An exposed β-strand edge poses a twofold chemical problem: a binder has to satisfy backbone groups that otherwise hydrogen-bond to water, while also fitting the mixture of hydrophobic and charged side chains around them. The target here, a DUF190 domain-containing protein from Rubrobacter, presents such a site to an 85-residue minibinder. All structures and binding effects described are computed rather than measured, and they may be mistaken.

Target sequence: MSYSDATRARVYLRESAEFRGEPTYRLIVQAFRRAGITDLSVHRGIMGFDRASGVLSSRPLRFHADLPLVVEAVGDREQVESALPEIRSCLSRGLITLSDVQLYVSD

Starting binder: MRVWIMFVLEDSNEEKKKKAKELVDEIDDKILDFIEDVVDESDDDKNGKKNAVFTFDDGTTLRVEAHKAKKDDEIIIAVNIKLEN

Here is the predicted structure of the unmutated complex.
């Protein structure tokens, strides 16, 4: 059994986000695929909301119907980073996180 | 200033998603306090990362890890949730 180093990217966006008439999450998946990444997934979040920051603690949570999506990619650092400029160009509201991970591969 | 908060479960199991929603609703005042601390964190020029653990009477643990980005008049927070029994 062995470990290999990898980079995990998570791109958080609204499910409804579009760029030039295309769903943004599809454009993100395509950008990762063009970078040679095959370990890709898209997950829907469980809830999300917008709120003015000055009223956070004084109101109960309110949920919106427009759920978050997360596009997750795992690849080597250069693959993942090579996709980011294209992803940033179509991601108007969102968050990208990068993490170092170790992949466990059974022999 | 607007705050957009996203909650994402680390597990795709639908029953766990339902339970995570119920648990967040149960402690929504504590979750709001945590998020306010994340918003108020003065790591001013960097994206921040914060963790919290909430334990329930049945031994269930809700672990949360928040990531923050700040741009213009908007703060975006992604809260990753791990549900453990």
């Amino acid at each position: 059994m062995s470990y290999s180093d990898a980079t995990r990217a998570r791109v958080y966006l609204r499910e409804s986000a579009e760029f030039r008439g295309e769903p943004t999450y599809r454009l993100i998946v395509q950008a990762f695929r063009r970078a040679g990444i095959t370990d890709l997934s898209v997950h829907r979040g469980i809830m999300g909301f917008d709120r003015a920051s000055g009223v956070l603690s004084s109101r109960p949570l309110r949920f919106h119907a427009d759920l978050p999506l997360v596009v997750e990619a795992v690849g080597d650092r250069e693959q993942v980073e090579s996709a980011l400029p294209e992803i940033r160009s179509c991601l108007s509201r969102g968050l990208i996180t990068l993490s170092d991970v170790q992949l466990y591969v059974s022999d | 200033m607007r705050v957009w908060i996203m909650f994402v479960l680390e597990d795709s199991n639908e029953e766990k998603k339902k339970k995570a929603k119920e648990l967040v609703d149960e402690i929504d005042d504590k979750i709001l306090d945590f998020i306010e601390d994340v918003v108020d964190e003065s790591d001013d020029d960097k994206n921040g990362k914060k963790n919290a653990v909430f334990t329930f009477d049945d031994g269930t643990t809700l672990r949360v890890e928040a990531h923050k980005a700040k741009k213009d008049d908007e703060i975006i927070i992604a809260v990753n949730i791990k549900l453990e029994n």

In the starting model, the binder's first strand pairs through the backbone of Met1, Val3, Ile5 and Phe7 with target Ser53, Arg51, Phe49, Met47 and Ile46. Two binder helices cover target Ile46, Met47 and Leu61, while the fourth strand faces target Tyr12, Arg93 and Gly94. Every substitution is in the binder, and each candidate is built on the running best, initially the starting design.

For this binder, phenylalanine in place of Leu32 is predicted to be about neutral for binding. This second-helix position trades contact with target Leu61 for contact with target Phe49, and binder Asp25 and Asp28 gain salt bridges to target Arg59 as Asp28 also leaves Leu61. The gains and losses may simply cancel, and Leu32 stays.

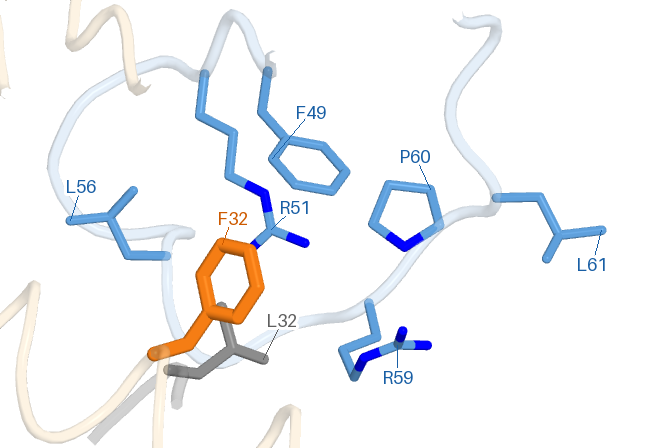
Phenylalanine (orange) in place of binder Leu32 (gray), with target residues including Phe49, Arg59 and Leu61 in blue. Dashes in these pictures mark polar contacts in a single prediction; the text follows the consensus of the predictions, so the two can differ.

With valine in place of Ile81, the complex is predicted to form less readily. Ile81, on the fourth strand, only grazes target Ile46, and the variant cannot be placed reliably on the target. So slight a contact hardly explains the result; the missing methylene may matter to the binder's own core. Isoleucine is retained.

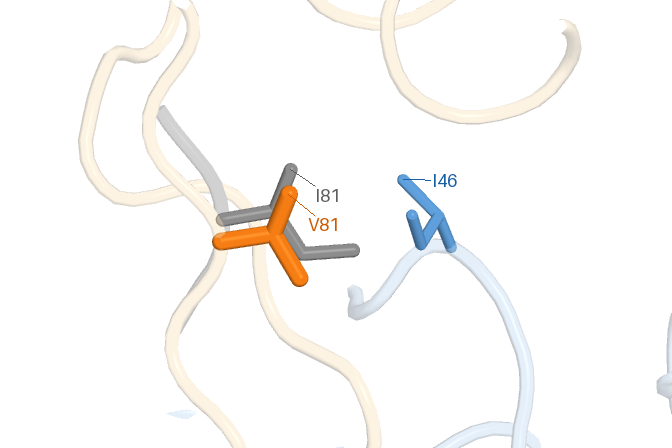
Valine in place of binder Ile81, shown with target Ile46.

With proline in place of Lys21 and valine in place of Asp28, the binder is expected to underperform the running best by a wide margin. The original residues, on the first and second helices, rest against target Ile46 and Leu61 respectively, and the candidate has no dependable binding geometry. Proline lacks a backbone NH and valine is a poor helix former, so either could disturb these helices. Neither is kept.

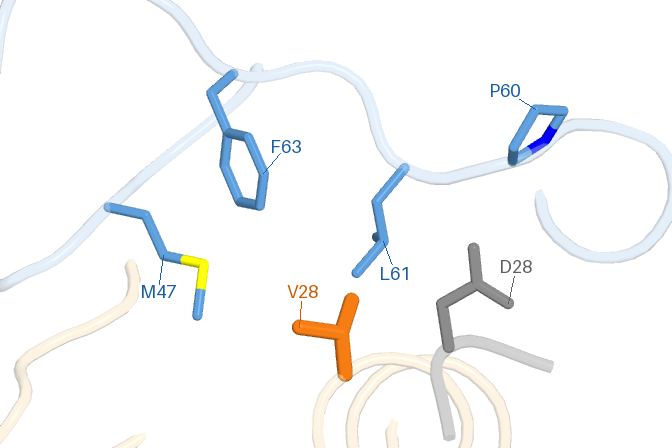
Valine in place of binder Asp28, overlaid on the earlier design's pose with target Met47, Pro60, Leu61 and Phe63.

Next to the running best, the variant with valine in place of Met6 and glutamine in place of Val39 is predicted to bind worse. Met6 reaches from the first strand to target Tyr12 and Pro68, whereas Val39 on the second helix just brushes target Leu56. The new contacts are uncertain. A shorter reach at position 6 is a plausible cause, but it cannot be separated from the added polarity at 39, and both substitutions are dropped.

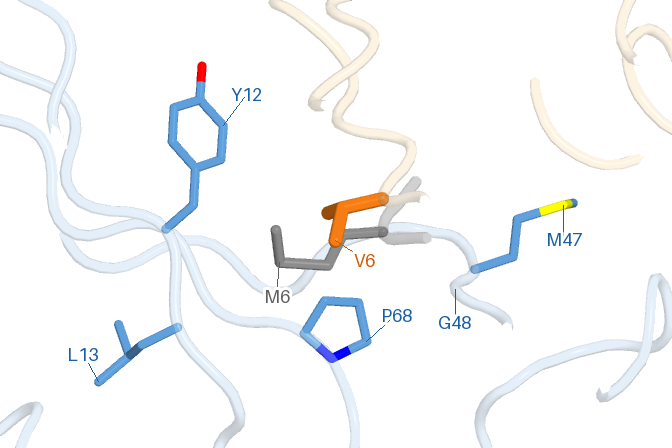
Valine in place of binder Met6, with target residues including Tyr12, Leu13 and Pro68.

Given tryptophan in place of Asp25, the binder is modelled to bind about as before. The first-helix aspartate has no persistent target partner, while the indole lies against target Phe63. This aromatic contact with a loop may be too peripheral to matter, and the starting design remains the running best.

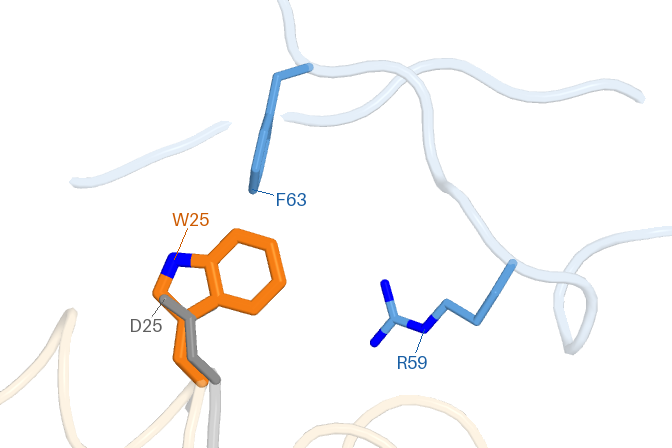
Tryptophan in place of binder Asp25, with target Arg59 and Phe63.

Aspartate in place of Ile76 is predicted to help binding. On the fourth strand, isoleucine merely rests on target Gly94. Aspartate keeps that contact, hydrogen-bonds to the glycine's backbone and forms a salt bridge with target Arg93, while nearby binder Ala78 gains contact with target Leu95. A short carboxylate appears to satisfy polar groups that a hydrocarbon cannot. This candidate becomes the running best.

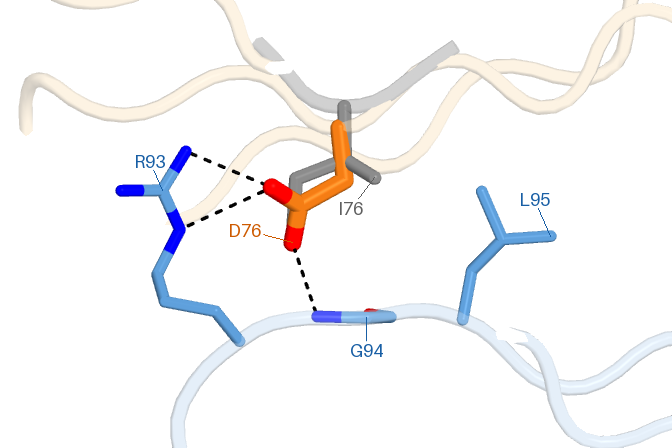
Aspartate in place of binder Ile76, with target Arg93, Gly94 and Leu95.

Upon introduction of arginine in place of Lys21 and aspartate in place of Ile75, the complex is expected to form far less readily. In the running best, Lys21 lies against target Met47, and the backbone of Ile75 hydrogen-bonds to target Arg93; the candidate yields no trustworthy arrangement. Because side chains alternate along a strand, position 75 may direct its new charge into the binder's core, although the arginine could also contribute. Both are discarded.

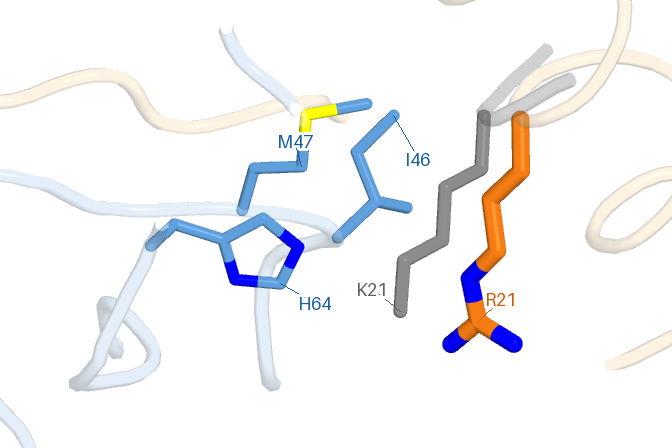
Arginine in place of binder Lys21, overlaid on the earlier design's pose with target Ile46, Met47 and His64.

With glutamate in place of Asp28, the binder roughly matches the running best in predicted binding. Either acid, projecting from the second helix, touches target Pro60 and Leu61 and hydrogen-bonds to the latter's backbone. This loop seems to accommodate the extra methylene without benefit, and aspartate is retained.

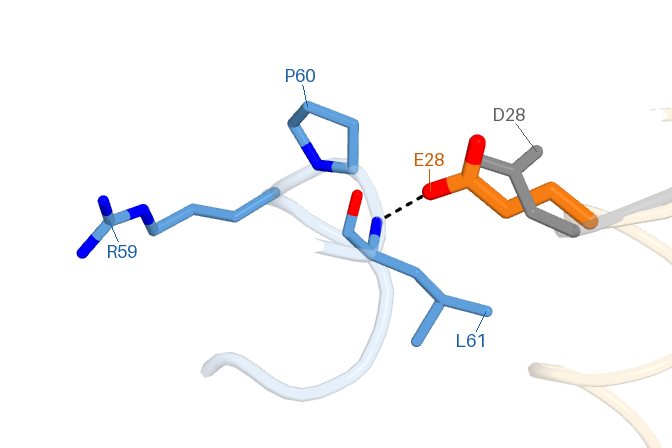
Glutamate in place of binder Asp28, with target Arg59, Pro60 and Leu61.

Compared with the running best, the variant with glutamine in place of Trp4 is computed to bind better. The first-strand tryptophan sits against target Arg14 and Asp50. Glutamine preserves both contacts, adds a hydrogen bond to that arginine and also touches target Arg93, although binder Arg2 loses its hold on target Asp50. A slim amide probably suits these charged surroundings better than a bulky indole does. Gln4 is carried forward alongside Asp76.

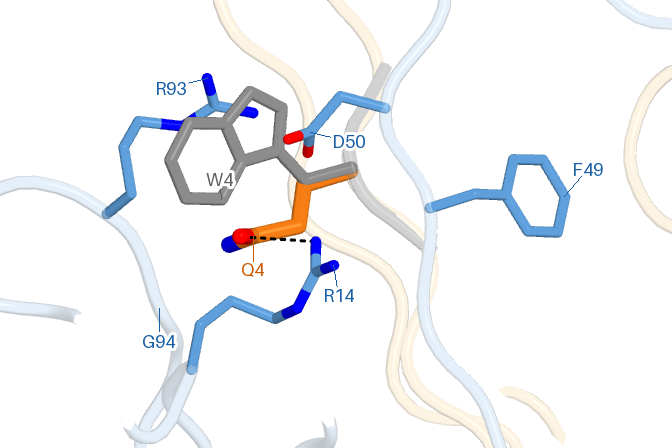
Glutamine in place of binder Trp4, with target residues including Arg14, Asp50 and Arg93.

Carrying isoleucine in place of Phe7, the binder is predicted to bind much as before. This first-strand position keeps its backbone hydrogen bonds and packing with target Ile46 and Met47 but no longer reaches target Phe49. A new contact between binder Val8 and target Gly45 may offset the loss. The running best is unchanged.

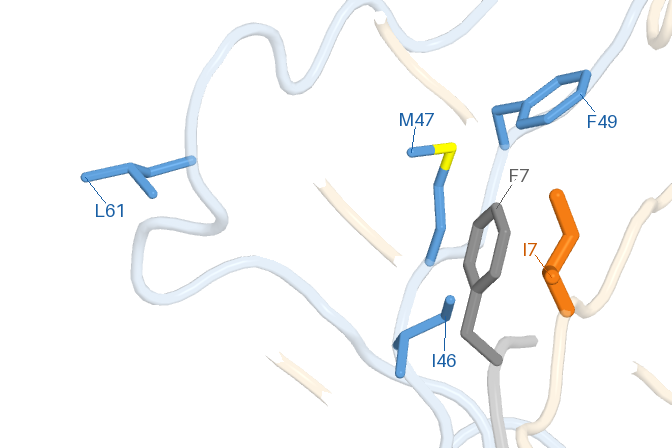
Isoleucine in place of binder Phe7, with target Ile46, Met47, Phe49 and Leu61.

For this binder, glutamine in place of Ser12 is expected to help binding. The serine, in the loop after the first strand, makes no lasting contact with the target, whereas glutamine lies against target His43. The longer side chain presumably extends the interface while remaining compatible with water. Gln12 joins the running best.

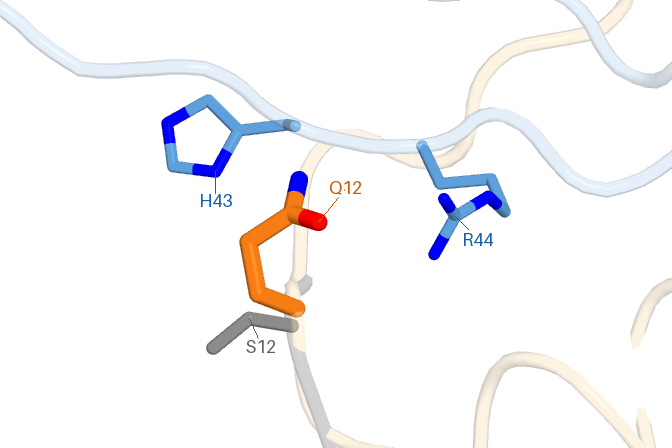
Glutamine in place of binder Ser12, with target His43 and Arg44.

With glutamate in place of Asp76, the complex is predicted to form far less readily. Aspartate engages both the side chain of target Arg93 and the backbone of target Gly94, but the glutamate variant has no well-defined placement. Since the charge is unchanged, the likely problem is length, with one more methylene carrying the carboxylate past its partners. Asp76 stays.

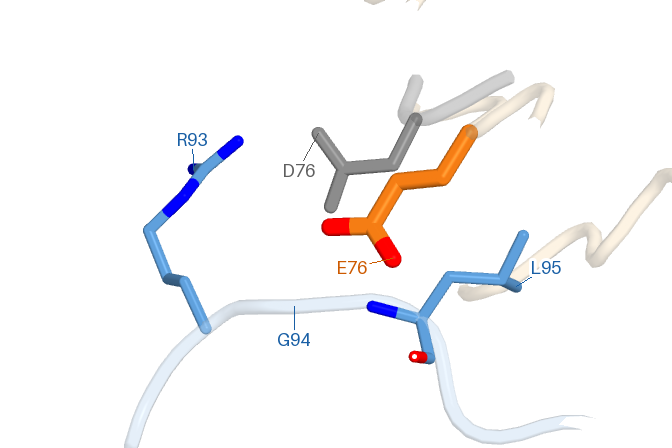
Glutamate in place of binder Asp76, with target Arg93, Gly94 and Leu95.

With serine in place of Ala78, the binder falls far short of the running best in modelled binding. The fourth-strand methyl group nestles against target Tyr12 and Leu95, and no reliable complex emerges with serine. Burying a hydroxyl here probably costs its hydration without supplying a hydrogen-bond partner, and alanine is kept.

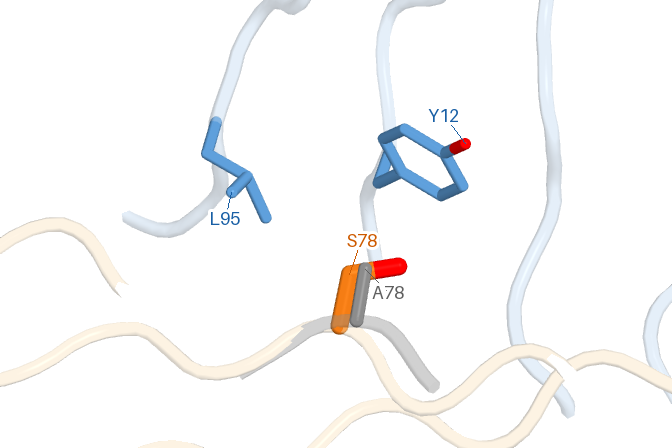
Serine in place of binder Ala78, overlaid on the earlier design's pose with target Tyr12 and Leu95.

Next to the running best, the candidate with isoleucine in place of Phe7 and valine in place of Asn80 is predicted to bind about equally well. Position 7 again loses target Phe49. On the fourth strand, valine still touches target Tyr12 but cannot reproduce the asparagine's hydrogen bond to it. That bond seems dispensable, at least in this combination, and neither substitution is adopted.

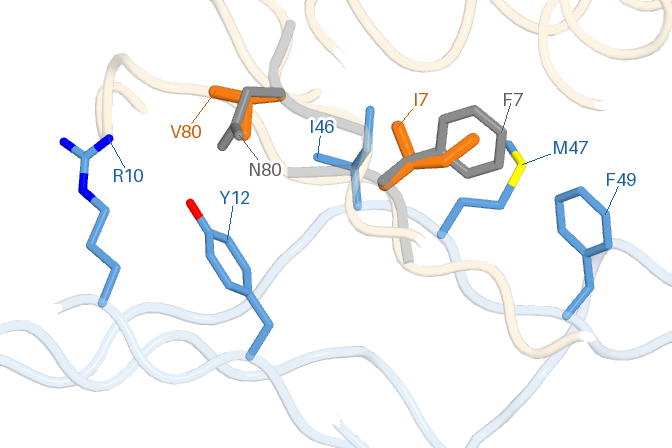
Isoleucine in place of binder Phe7 and valine in place of Asn80, with target residues including Tyr12, Ile46 and Phe49.

Given glycine in place of Met1 and aspartate in place of Glu74, the binder is expected to bind the target more readily. The terminal residue keeps its backbone hydrogen bond to target Ser53, and the shorter fourth-strand acid keeps the salt bridge to target Arg93. Binder Arg2, meanwhile, regains a salt bridge with target Asp50. This may account for the gain, though neither substitution can be credited alone. Both are carried forward.

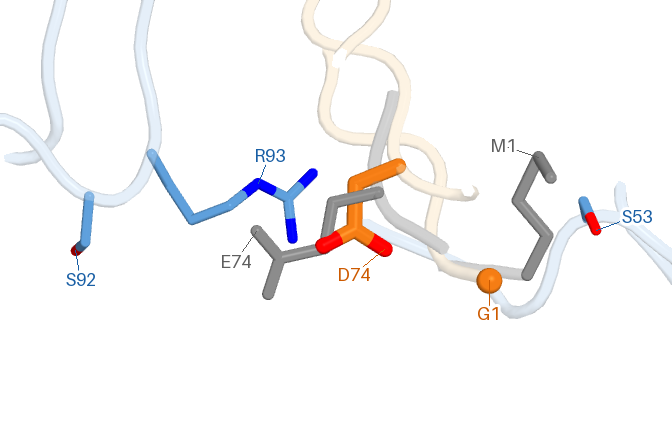
Glycine in place of binder Met1 and aspartate in place of Glu74, with target Ser53, Ser92 and Arg93.

Histidine in place of Lys17, together with proline in place of Ala20, is predicted to hinder binding severely. On the first helix, Lys17 hydrogen-bonds to the backbone of target Arg44 and lies along target Ile46, which Ala20 only skims. The candidate's position on the target is unresolved. Proline may kink the helix, or histidine may lack the lysine's reach, and the pair is set aside.

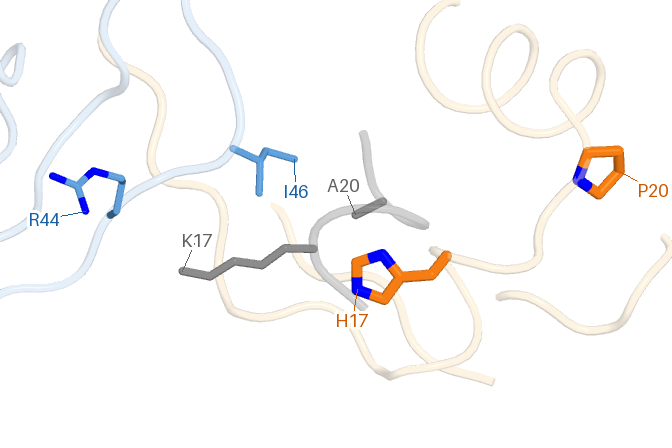
Histidine in place of binder Lys17 and proline in place of Ala20, overlaid on the earlier design's pose with target Arg44 and Ile46.

With lysine in place of Arg2, the complex is computed to form less readily. The first-strand arginine lies against target Asp50 and Arg51 and forms a salt bridge with the former, despite the like charge of target Arg62 nearby. Lysine shows only a backbone hydrogen bond to target Arg93, and binder Glu36 loses its hydrogen bond to target Ser57. The reach and shape of the guanidinium seem to matter beyond its charge, and Arg2 remains.

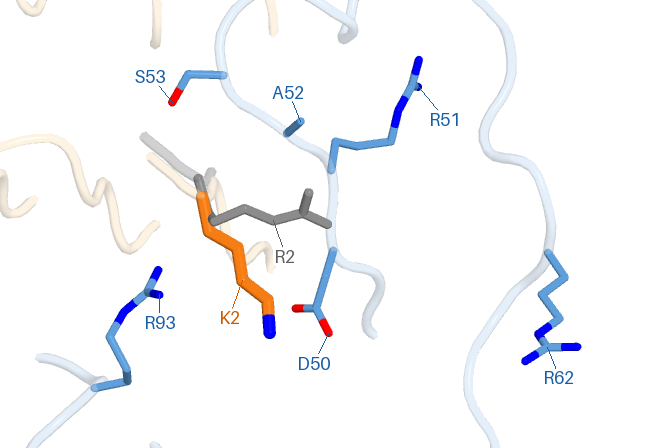
Lysine in place of binder Arg2, with target residues including Asp50, Arg51, Arg62 and Arg93.

With isoleucine in place of Glu36 and tryptophan in place of Ala78, the binder is predicted to underperform the running best greatly. Glu36, on the second helix, touches target Leu56 and hydrogen-bonds to target Ser57, while Ala78 fits against target Tyr12 and Leu95. No credible docked structure results. The indole is probably too large for the alanine's space, though the loss of the glutamate may also count. Neither is retained.

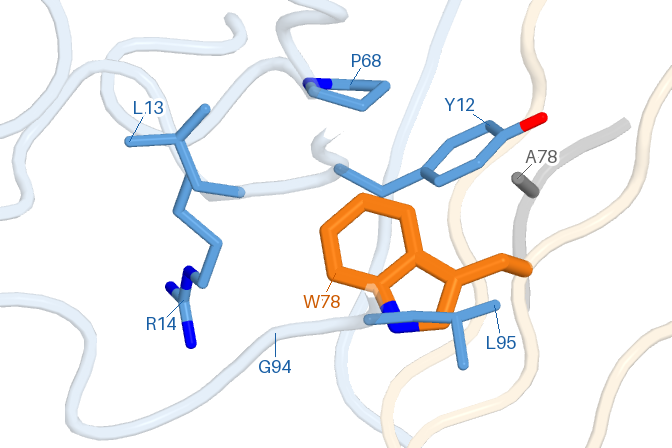
Tryptophan in place of binder Ala78, with target residues including Tyr12, Gly94 and Leu95.

Against the present running best, the variant with isoleucine in place of Phe7 is predicted to bind worse. As before, the strand pairing survives and contact with target Phe49 disappears. This time binder Arg2 also loses its salt bridge to target Asp50, and binder Lys17 disengages from target Arg44 and Ile46. These wider losses may explain why a previously neutral substitution is costly in this background. Phe7 is kept.

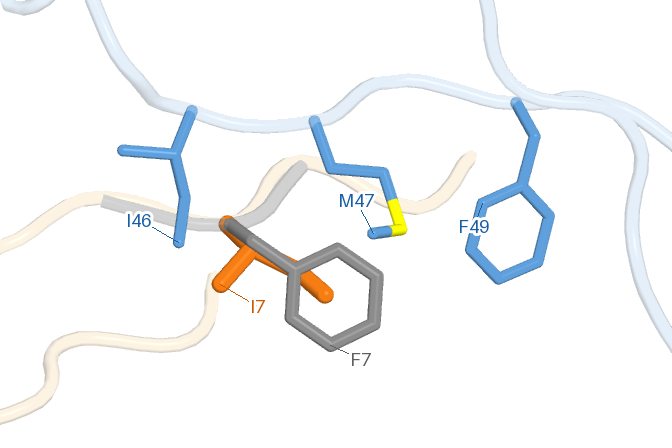
Isoleucine in place of binder Phe7, with target Ile46, Met47 and Phe49.

The best design overall carries glycine in place of Met1, glutamine in place of both Trp4 and Ser12, and aspartate in place of both Glu74 and Ile76. It is predicted to bind far better than the starting design, and its interface is modelled with confidence.

Final binder: GRVQIMFVLEDQNEEKKKKAKELVDEIDDKILDFIEDVVDESDDDKNGKKNAVFTFDDGTTLRVEAHKAKKDDDIDIAVNIKLEN

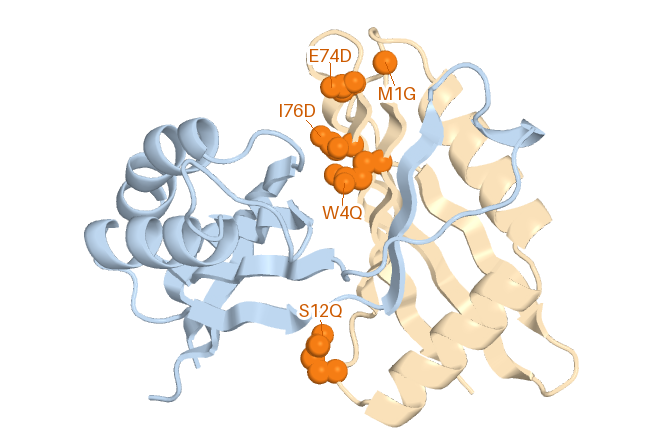
The whole final complex, with the target in pale blue, the binder in pale orange and the side chains that differ from the start as orange spheres.

Against this target, the predictions favor a binder strand that pairs with the backbone between target Ile46 and Ser53, with hydrophobic side chains at binder positions 5 to 8 covering target Phe49, Met47, Tyr12, Pro68 and Val70. Phenylalanine is the safer choice at 7, since isoleucine is tolerated only in some backgrounds. Around this hydrophobic stretch, they favor polar binder residues: arginine rather than lysine at 2 for target Asp50, glutamine rather than tryptophan at 4 beside target Arg14, and glutamine at 12 to reach target His43.

On the binder's fourth strand, the predicted preferences are narrow. Position 76 calls for aspartate, not the longer glutamate, to engage target Arg93 and Gly94, with an acid at binder position 74 sharing the same arginine. Binder position 78 calls for a small nonpolar side chain against target Tyr12 and Leu95, where even serine is heavily disfavored. The substitutions tried singly at binder positions 25, 28 and 32 bring no predicted gain. The predictions argue against shortening binder Ile81 and, less certainly because the evidence comes from paired substitutions, against proline in the first helix, a charge at 75 and a shorter side chain at 6.